Designing a minibinder for an EthD domain-containing protein

The target is an EthD domain-containing protein from Hypocreales.

Target sequence: MATVMVLYPKTTGGLSFDMRYYVSNHMPLVVKIWGPLGLESWEVLSFDNNPDPRYYACSIFKFADTAQAEQSLAVPEASTLFEDVPNFTNITPTVILGKVTGSWSKA

Starting binder sequence: SKKKRQEKLQRKAVAAVRRLISNPEFLSSRFLLGFSRLVKVLRDGGKGAEEALKKIAAKLSPEQAKAMKEVYEELTQ

All structures and binding outcomes here are computed predictions, not measurements.

How is predicted binding affected by Leu32→Glu in the binder's second helix? Very negatively. Leucine rests against the target's Phe82 and Val95, while glutamate keeps only Phe82. A charged group is probably costly to bury between these hydrophobic side chains. The starting design remains the running best.

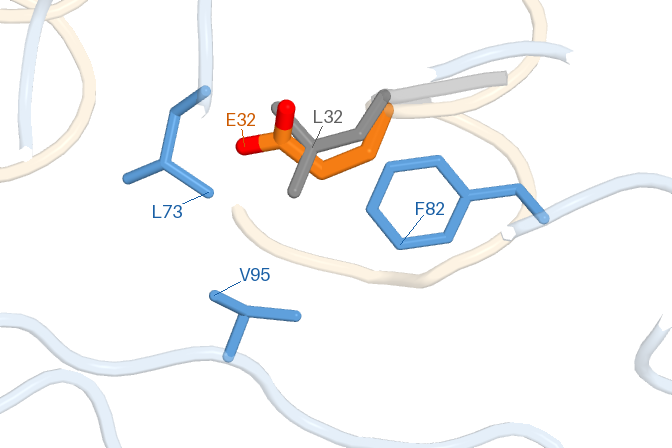
Leu32→Glu near the target's Leu73, Phe82 and Val95, with the old side chain gray, the new one orange and target residues blue. Throughout, dashed lines are the polar contacts of just the one model drawn; some don't hold up in repeat predictions, and the text doesn't count them.

Can you say whether Lys47→Glu raises predicted binding? It doesn't; binding is flat. Neither side chain at this loop position makes lasting contact with the target, which may be why reversing the charge matters so little. Lysine stays.

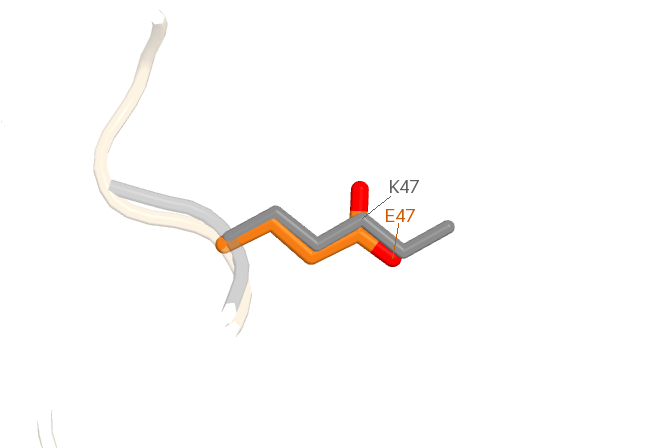
Lys47→Glu, with no target residue close enough to draw.

Do Gln10→Arg, Arg18→Lys and Ser29→Phe together make a better or a worse binder? Neither; it is predicted to stay comparable. In the first helix, Arg10 only grazes the target's Gln71, and Lys18 loses the salt bridge to the target's Glu70. In the second, Phe29 spreads over the target's Phe82, Val85, Thr92 and Pro93 but gives up a backbone hydrogen bond to Pro93, while the binder's Leu27 loses one to the target's Val95. Gains and losses may cancel, and nothing is carried forward.

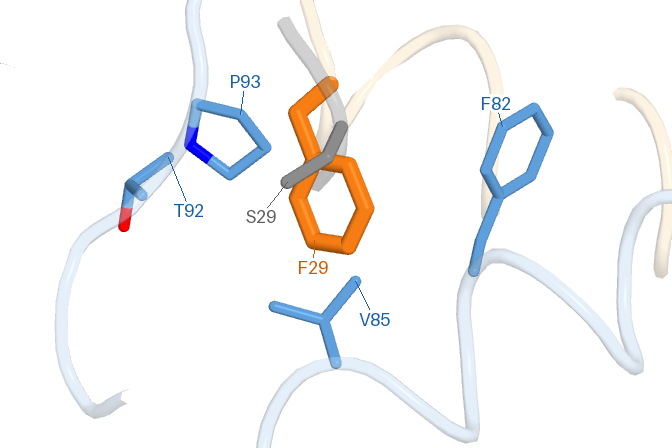
Ser29→Phe beside the target's Phe82, Val85, Thr92 and Pro93.

What does Leu33→Phe do to modelled binding? It lowers it sharply. From the second helix, leucine touches the target's Ser79, Phe82 and Glu83. Phenylalanine loses Ser79, and the binder's Ser36 loses its hydrogen bond to that residue's backbone. The rigid ring seems to disturb a close fit between helices, so leucine stays.

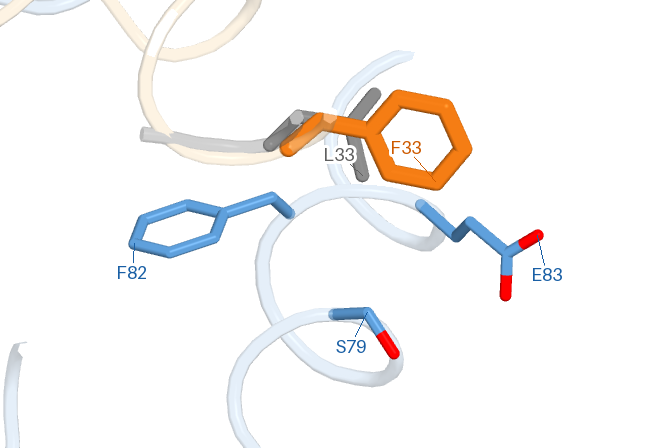
Leu33→Phe against the target's Ser79, Phe82 and Glu83.

Does combining Val14→Ser, Leu33→Ile and Lys40→Glu raise predicted binding? It doesn't; it lowers it. In the first helix, Ser14 merely brushes the target's Gln71, which valine lay against. Ile33 misses the target's Ser79, while Glu40 in the second helix still meets the target's Pro76. Looser packing on both helices is a plausible cause, though no one substitution can be blamed, and all are dropped.

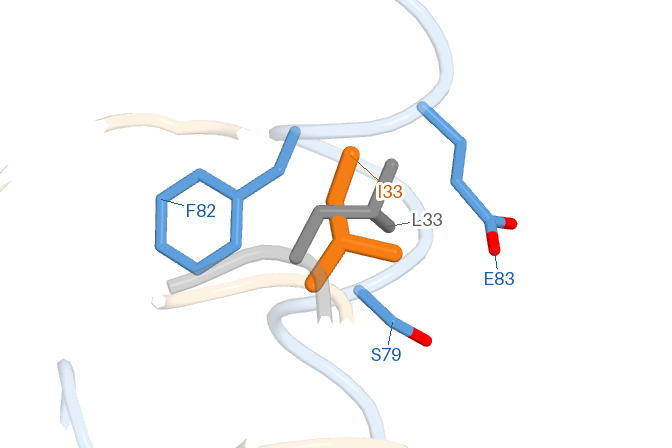
Leu33→Ile with the target's Ser79, Phe82 and Glu83.

Would you expect Ala13→Leu to give a better or a worse binder? A much worse one, by prediction. Alanine in the first helix only just reaches the target's Ala74, and with leucine the binder can no longer be placed reliably on the target. There may be no room for a larger side chain here. Alanine stays.

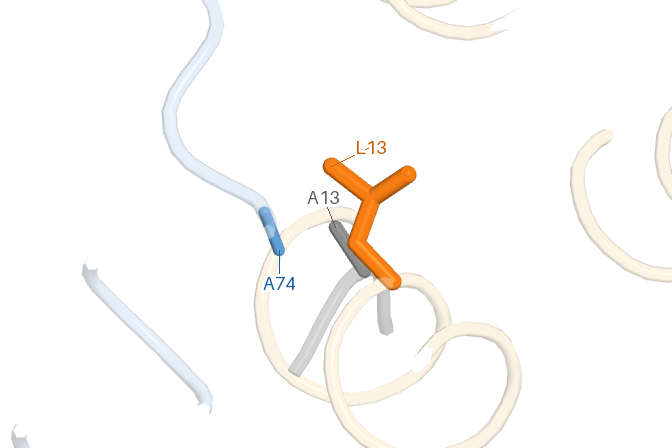
Ala13→Leu next to the target's Ala74.

How does predicted binding respond to Leu27→Met? Positively. In the loop between the first two helices, both residues lie against the target's Val95 and form a backbone hydrogen bond with it, at the edge of a strand. The unchanged contacts don't explain the gain, though flexible methionine may settle more comfortably. This variant becomes the running best.

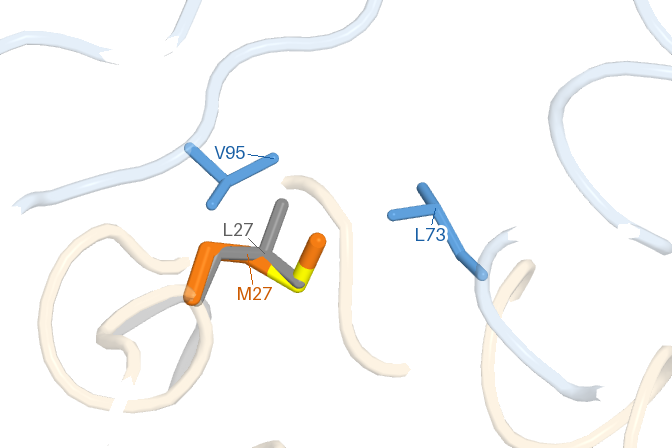
Leu27→Met near the target's Leu73 and Val95.

Can you tell whether Phe35→Met strengthens modelled binding? It doesn't; it weakens it greatly. Phenylalanine in the second helix leans on the target's Ala74, whereas methionine finds no consistent partner, and the binder's Ser36 slips off the target's Ala78. The ring may brace this part of the helix, and it is retained.

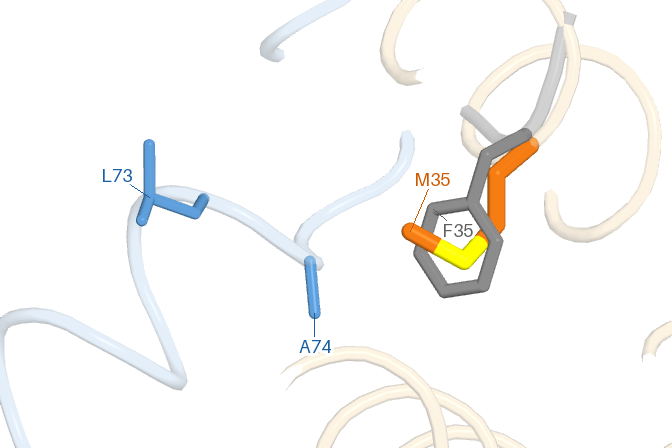
Phe35→Met near the target's Leu73 and Ala74.

Is the binder better or worse with Gln10→Met, Ile21→Val and Ala52→Glu? Better, according to the prediction. In the running best, Gln10 hydrogen-bonds to the target's Gln71 and the backbone of Ala74. Methionine trades those bonds for nonpolar contact with the target's Ala74, Val75 and Pro76. Val21, in the first helix, keeps isoleucine's contact with the target's Leu97, and position 52 in the third helix stays off the interface. Met10 is the most visible change, but the credit belongs to the set, and all three enter the running best.

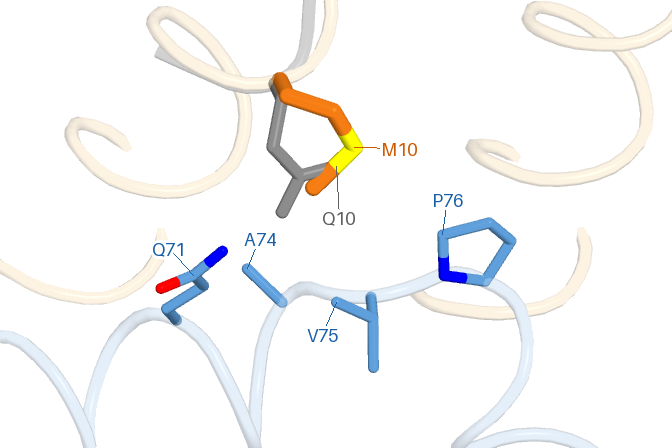
Gln10→Met alongside the target's Gln71, Ala74, Val75 and Pro76.

How is computed binding affected by Lys54→Glu? It isn't, really. This third-helix position has no regular contact with the target before or after, so its charge appears unimportant. The running best is unchanged.

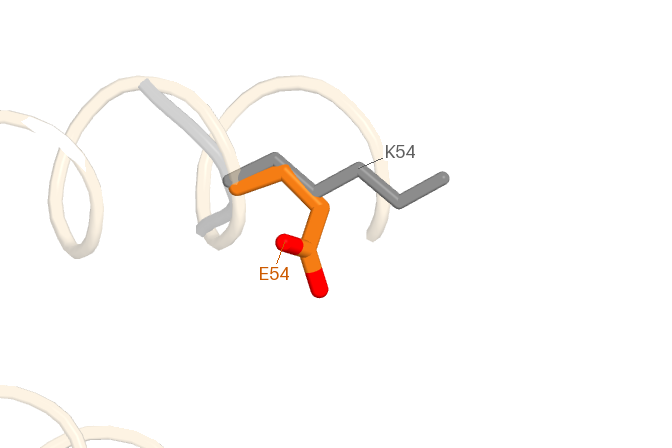
Lys54→Glu, with no target residue within drawing range.

Do Ser28→Val, Ser29→Phe and Phe35→Met raise predicted binding? They don't; they lower it steeply. Val28, in the loop, loses serine's faint touch on the target's Pro93 and Thr94. Phe29 again covers more surface but forfeits the backbone bond to Pro93. Met35 does reach the target's Ala74 this time, yet the binder's Ser36 loses both the target's Ala78 and its hydrogen bond to the target's Ser79. Met35 is a suspect, having done harm alone, and touching Ala74 is apparently not enough. None is kept.

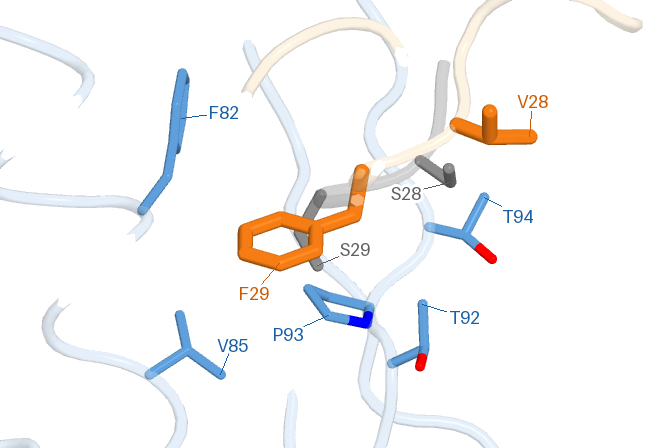
Ser28→Val and Ser29→Phe near the target's Phe82, Val85, Thr92, Pro93 and Thr94.

How would you judge Val17→Ala, Arg18→Leu and Met27→Ile, as giving a better or a worse binder? A far worse one in the prediction, with no dependable bound arrangement. Val17 in the first helix had nestled among the target's Glu70, Leu73 and Ala74, Arg18 had paired with Glu70, and Met27 had held the target's Val95. Shrinking the first, neutralizing the second and branching the third could each cost something, but their effects can't be separated. The variant is set aside.

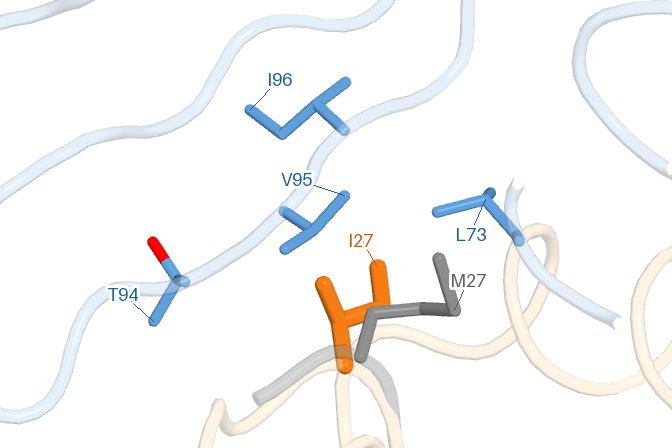
Met27→Ile near the target's Leu73, Thr94, Val95 and Ile96, with the variant overlaid on the earlier design's pose.

What happens to predicted binding with Arg18→Lys, Ser29→Phe and Arg37→Lys? It falls. Lys37 in the second helix preserves the salt bridge to the target's Glu83, but Lys18 again fails to form one with the target's Glu70. Phe29 once more exchanges the backbone bond to the target's Pro93 for side-chain contact, and the binder's Arg30 loses a hydrogen bond to the target's Thr92. The added surface seems not to repay these polar losses, so the running best stands.

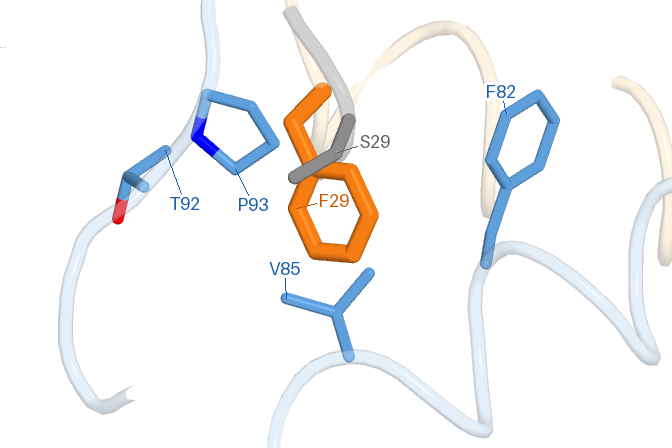
Ser29→Phe among the target's Phe82, Val85, Thr92 and Pro93.

Can you say whether Met10→Gln, Val21→Ile and Met27→Leu raise modelled binding? They don't; they lower it greatly. Gln10 only skims the target's Ala74, Val75 and Pro76, where methionine sat firmly, while positions 21 and 27 keep their partners. This variant is the starting design plus Glu52, which suggests that the earlier gains come from the interface substitutions rather than from that glutamate. Met10, Val21 and Met27 stay.

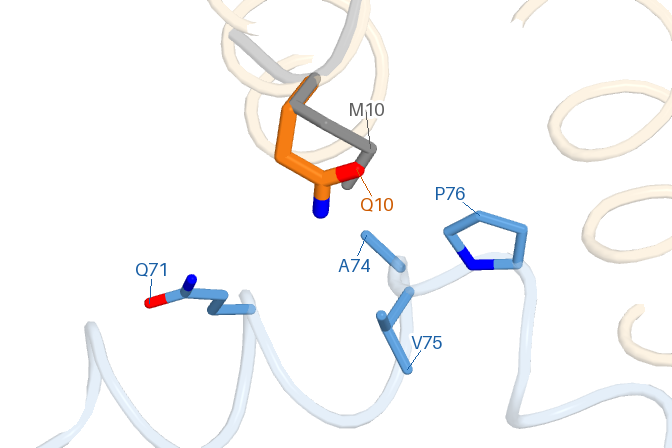
Met10→Gln beside the target's Gln71, Ala74, Val75 and Pro76.

Do Ala13→Ser, Ser29→Glu and Leu32→Glu leave a better or a worse binder? A much worse one is predicted, and how it would sit on the target is uncertain. Positions 29 and 32 both faced the target's Phe82, an uninviting neighbor for negative charges, and position 13 lay close to the target's Ala74. Glu32 was damaging alone, so the result says little about the other two. All are discarded.

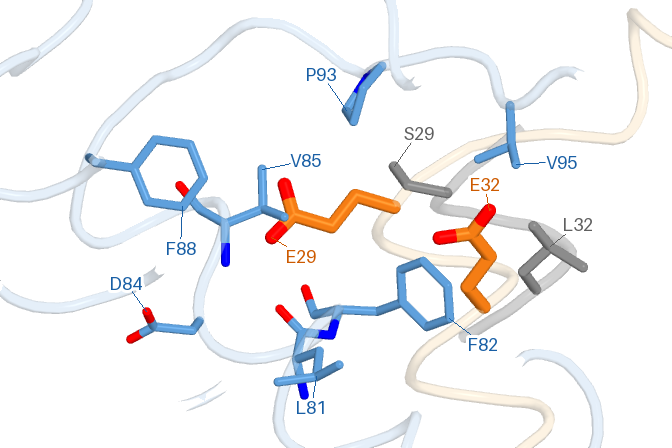
Ser29→Glu and Leu32→Glu overlaid on the earlier design's pose, near target residues including Phe82, Asp84, Pro93 and Val95.

How is predicted binding affected by Val14→Ile, Leu33→Met and Arg43→Asn? Very negatively. Ile14 still meets the target's Gln71, but Met33 keeps only the target's Phe82, losing Ser79 and Glu83. Asn43 in the second helix stays by the target's Pro76 but, being uncharged, cannot form arginine's salt bridge with the target's Glu77. The binder's Phe35 also leaves the target's Ala74. The second helix appears to loosen along its length, and the variant is dropped.

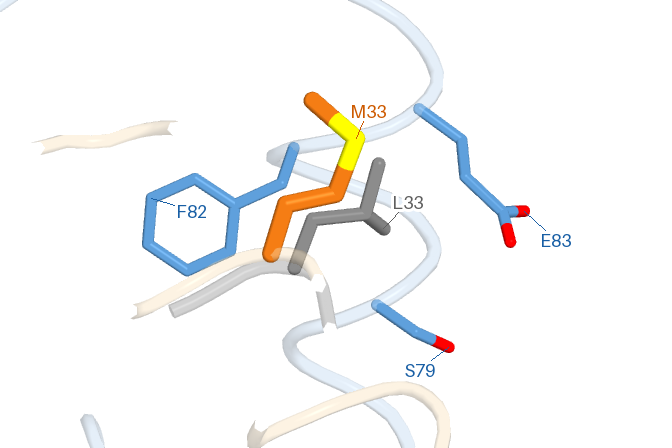
Leu33→Met facing the target's Ser79, Phe82 and Glu83.

Does the combination of Ser22→Gln, Ser29→Gly and Val71→Ile raise predicted binding? It does. The binder's positions 22 and 71, in the first and fourth helices, have no persistent target contact either way. Gly29 gives up serine's packing against the target's Phe82 and Pro93 but keeps the backbone bond to Pro93. Glycine might ease that close approach, or the other two might help the binder's own fold; the contacts don't settle it. All three join the running best.

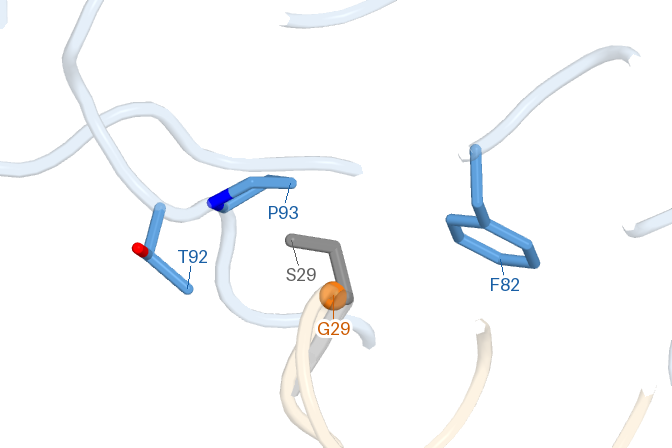
Ser29→Gly near the target's Phe82, Thr92 and Pro93.

Would Val21→Thr, Gly29→Lys and Leu33→Lys make this a better or a worse binder? A far worse one, as modelled. Thr21 brings a hydroxyl against the target's hydrophobic Leu97. Lys29 keeps the backbone bond to the target's Pro93 and reaches its Phe82 and Val85, while Lys33 loses the target's Ser79 and forms no salt bridge with Glu83. The binder's Arg30 also loses its bond to the target's Thr92. Polar groups on largely nonpolar surface may explain the drop, and none is kept.

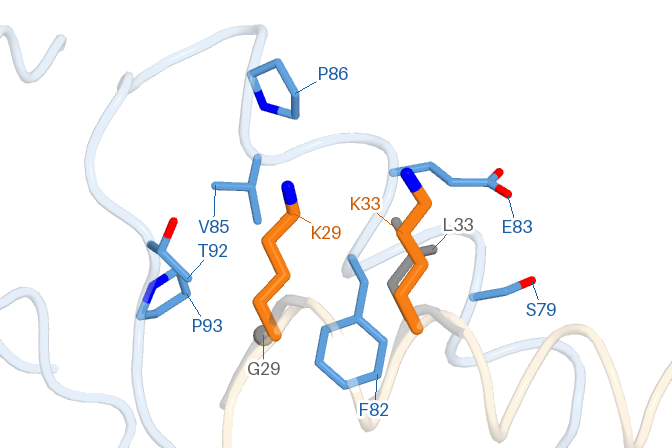
Gly29→Lys and Leu33→Lys near target residues including Ser79, Phe82, Glu83, Val85 and Pro93.

What does Val17→Glu do to predicted binding? It reduces it severely. Glutamate touches the same target residues as valine, Glu70, Leu73 and Ala74, but puts its negative charge close to that of Glu70. Repulsion and the burial of a charge are the likely costs. Valine stays.

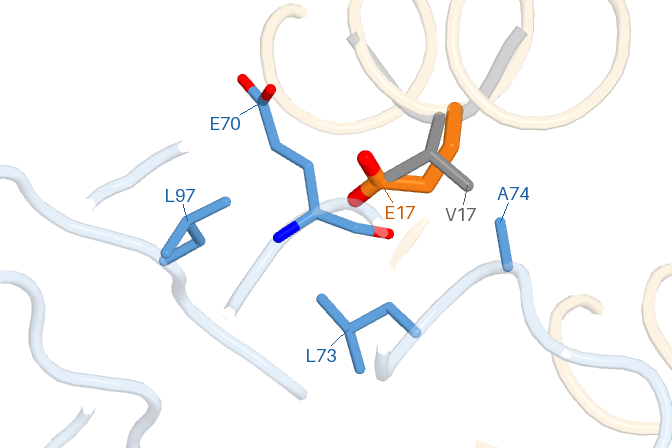
Val17→Glu near the target's Glu70, Leu73, Ala74 and Leu97.

The overall best design carries Gln10→Met, Ile21→Val, Ser22→Gln, Leu27→Met, Ser29→Gly, Ala52→Glu and Val71→Ile. It is predicted to bind far better than the starting design, with a confidently modelled interface.

Final binder sequence: SKKKRQEKLMRKAVAAVRRLVQNPEFMSGRFLLGFSRLVKVLRDGGKGAEEELKKIAAKLSPEQAKAMKEIYEELTQ

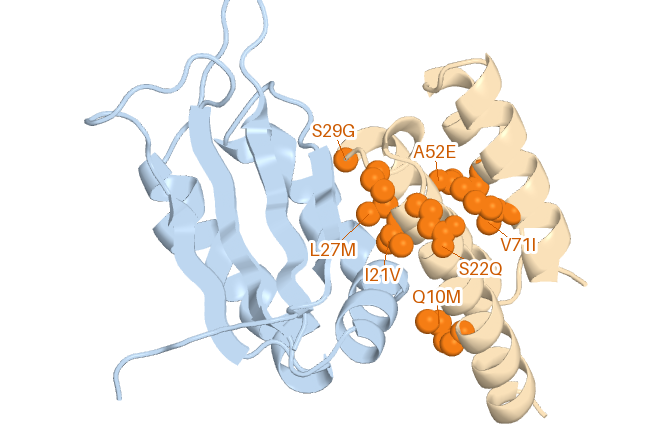
The whole final complex, with the target pale blue, the binder pale orange and the side chains that differ from the start as orange spheres.

Against this target, the predictions favor a closely fitted hydrophobic center. The binder's Val17 sits by the target's Leu73 and Ala74, Leu32 by Phe82 and Val95, Leu33 by Ser79, Phe82 and Glu83, and Phe35 by Ala74. Shape appears to matter as much as greasiness, since every replacement tried at position 33 loses Ser79. Methionine is favored at position 27, against the target's Val95. Met10 along the target's Ala74 to Pro76, Val21 against its Leu97 and Gly29 by its Pro93 also belong to the best design, though their benefits are seen only in combinations.

Around that center, the favored designs keep backbone hydrogen bonds from binder positions 27 and 29 to the target's Val95 and Pro93, and a bond from Ser36 to the target's Ser79 backbone. The binder's Arg18, Arg37 and Arg43 pair with the target's Glu70, Glu83 and Glu77, although none is tested alone. The predictions disfavor negative charge at binder positions 17 and 32, bulk at 13, a ring at 33 and loss of the ring at 35. Larger side chains at 29 add contact without any evident predicted gain, and reversing the charge at 47 or 54 makes little difference.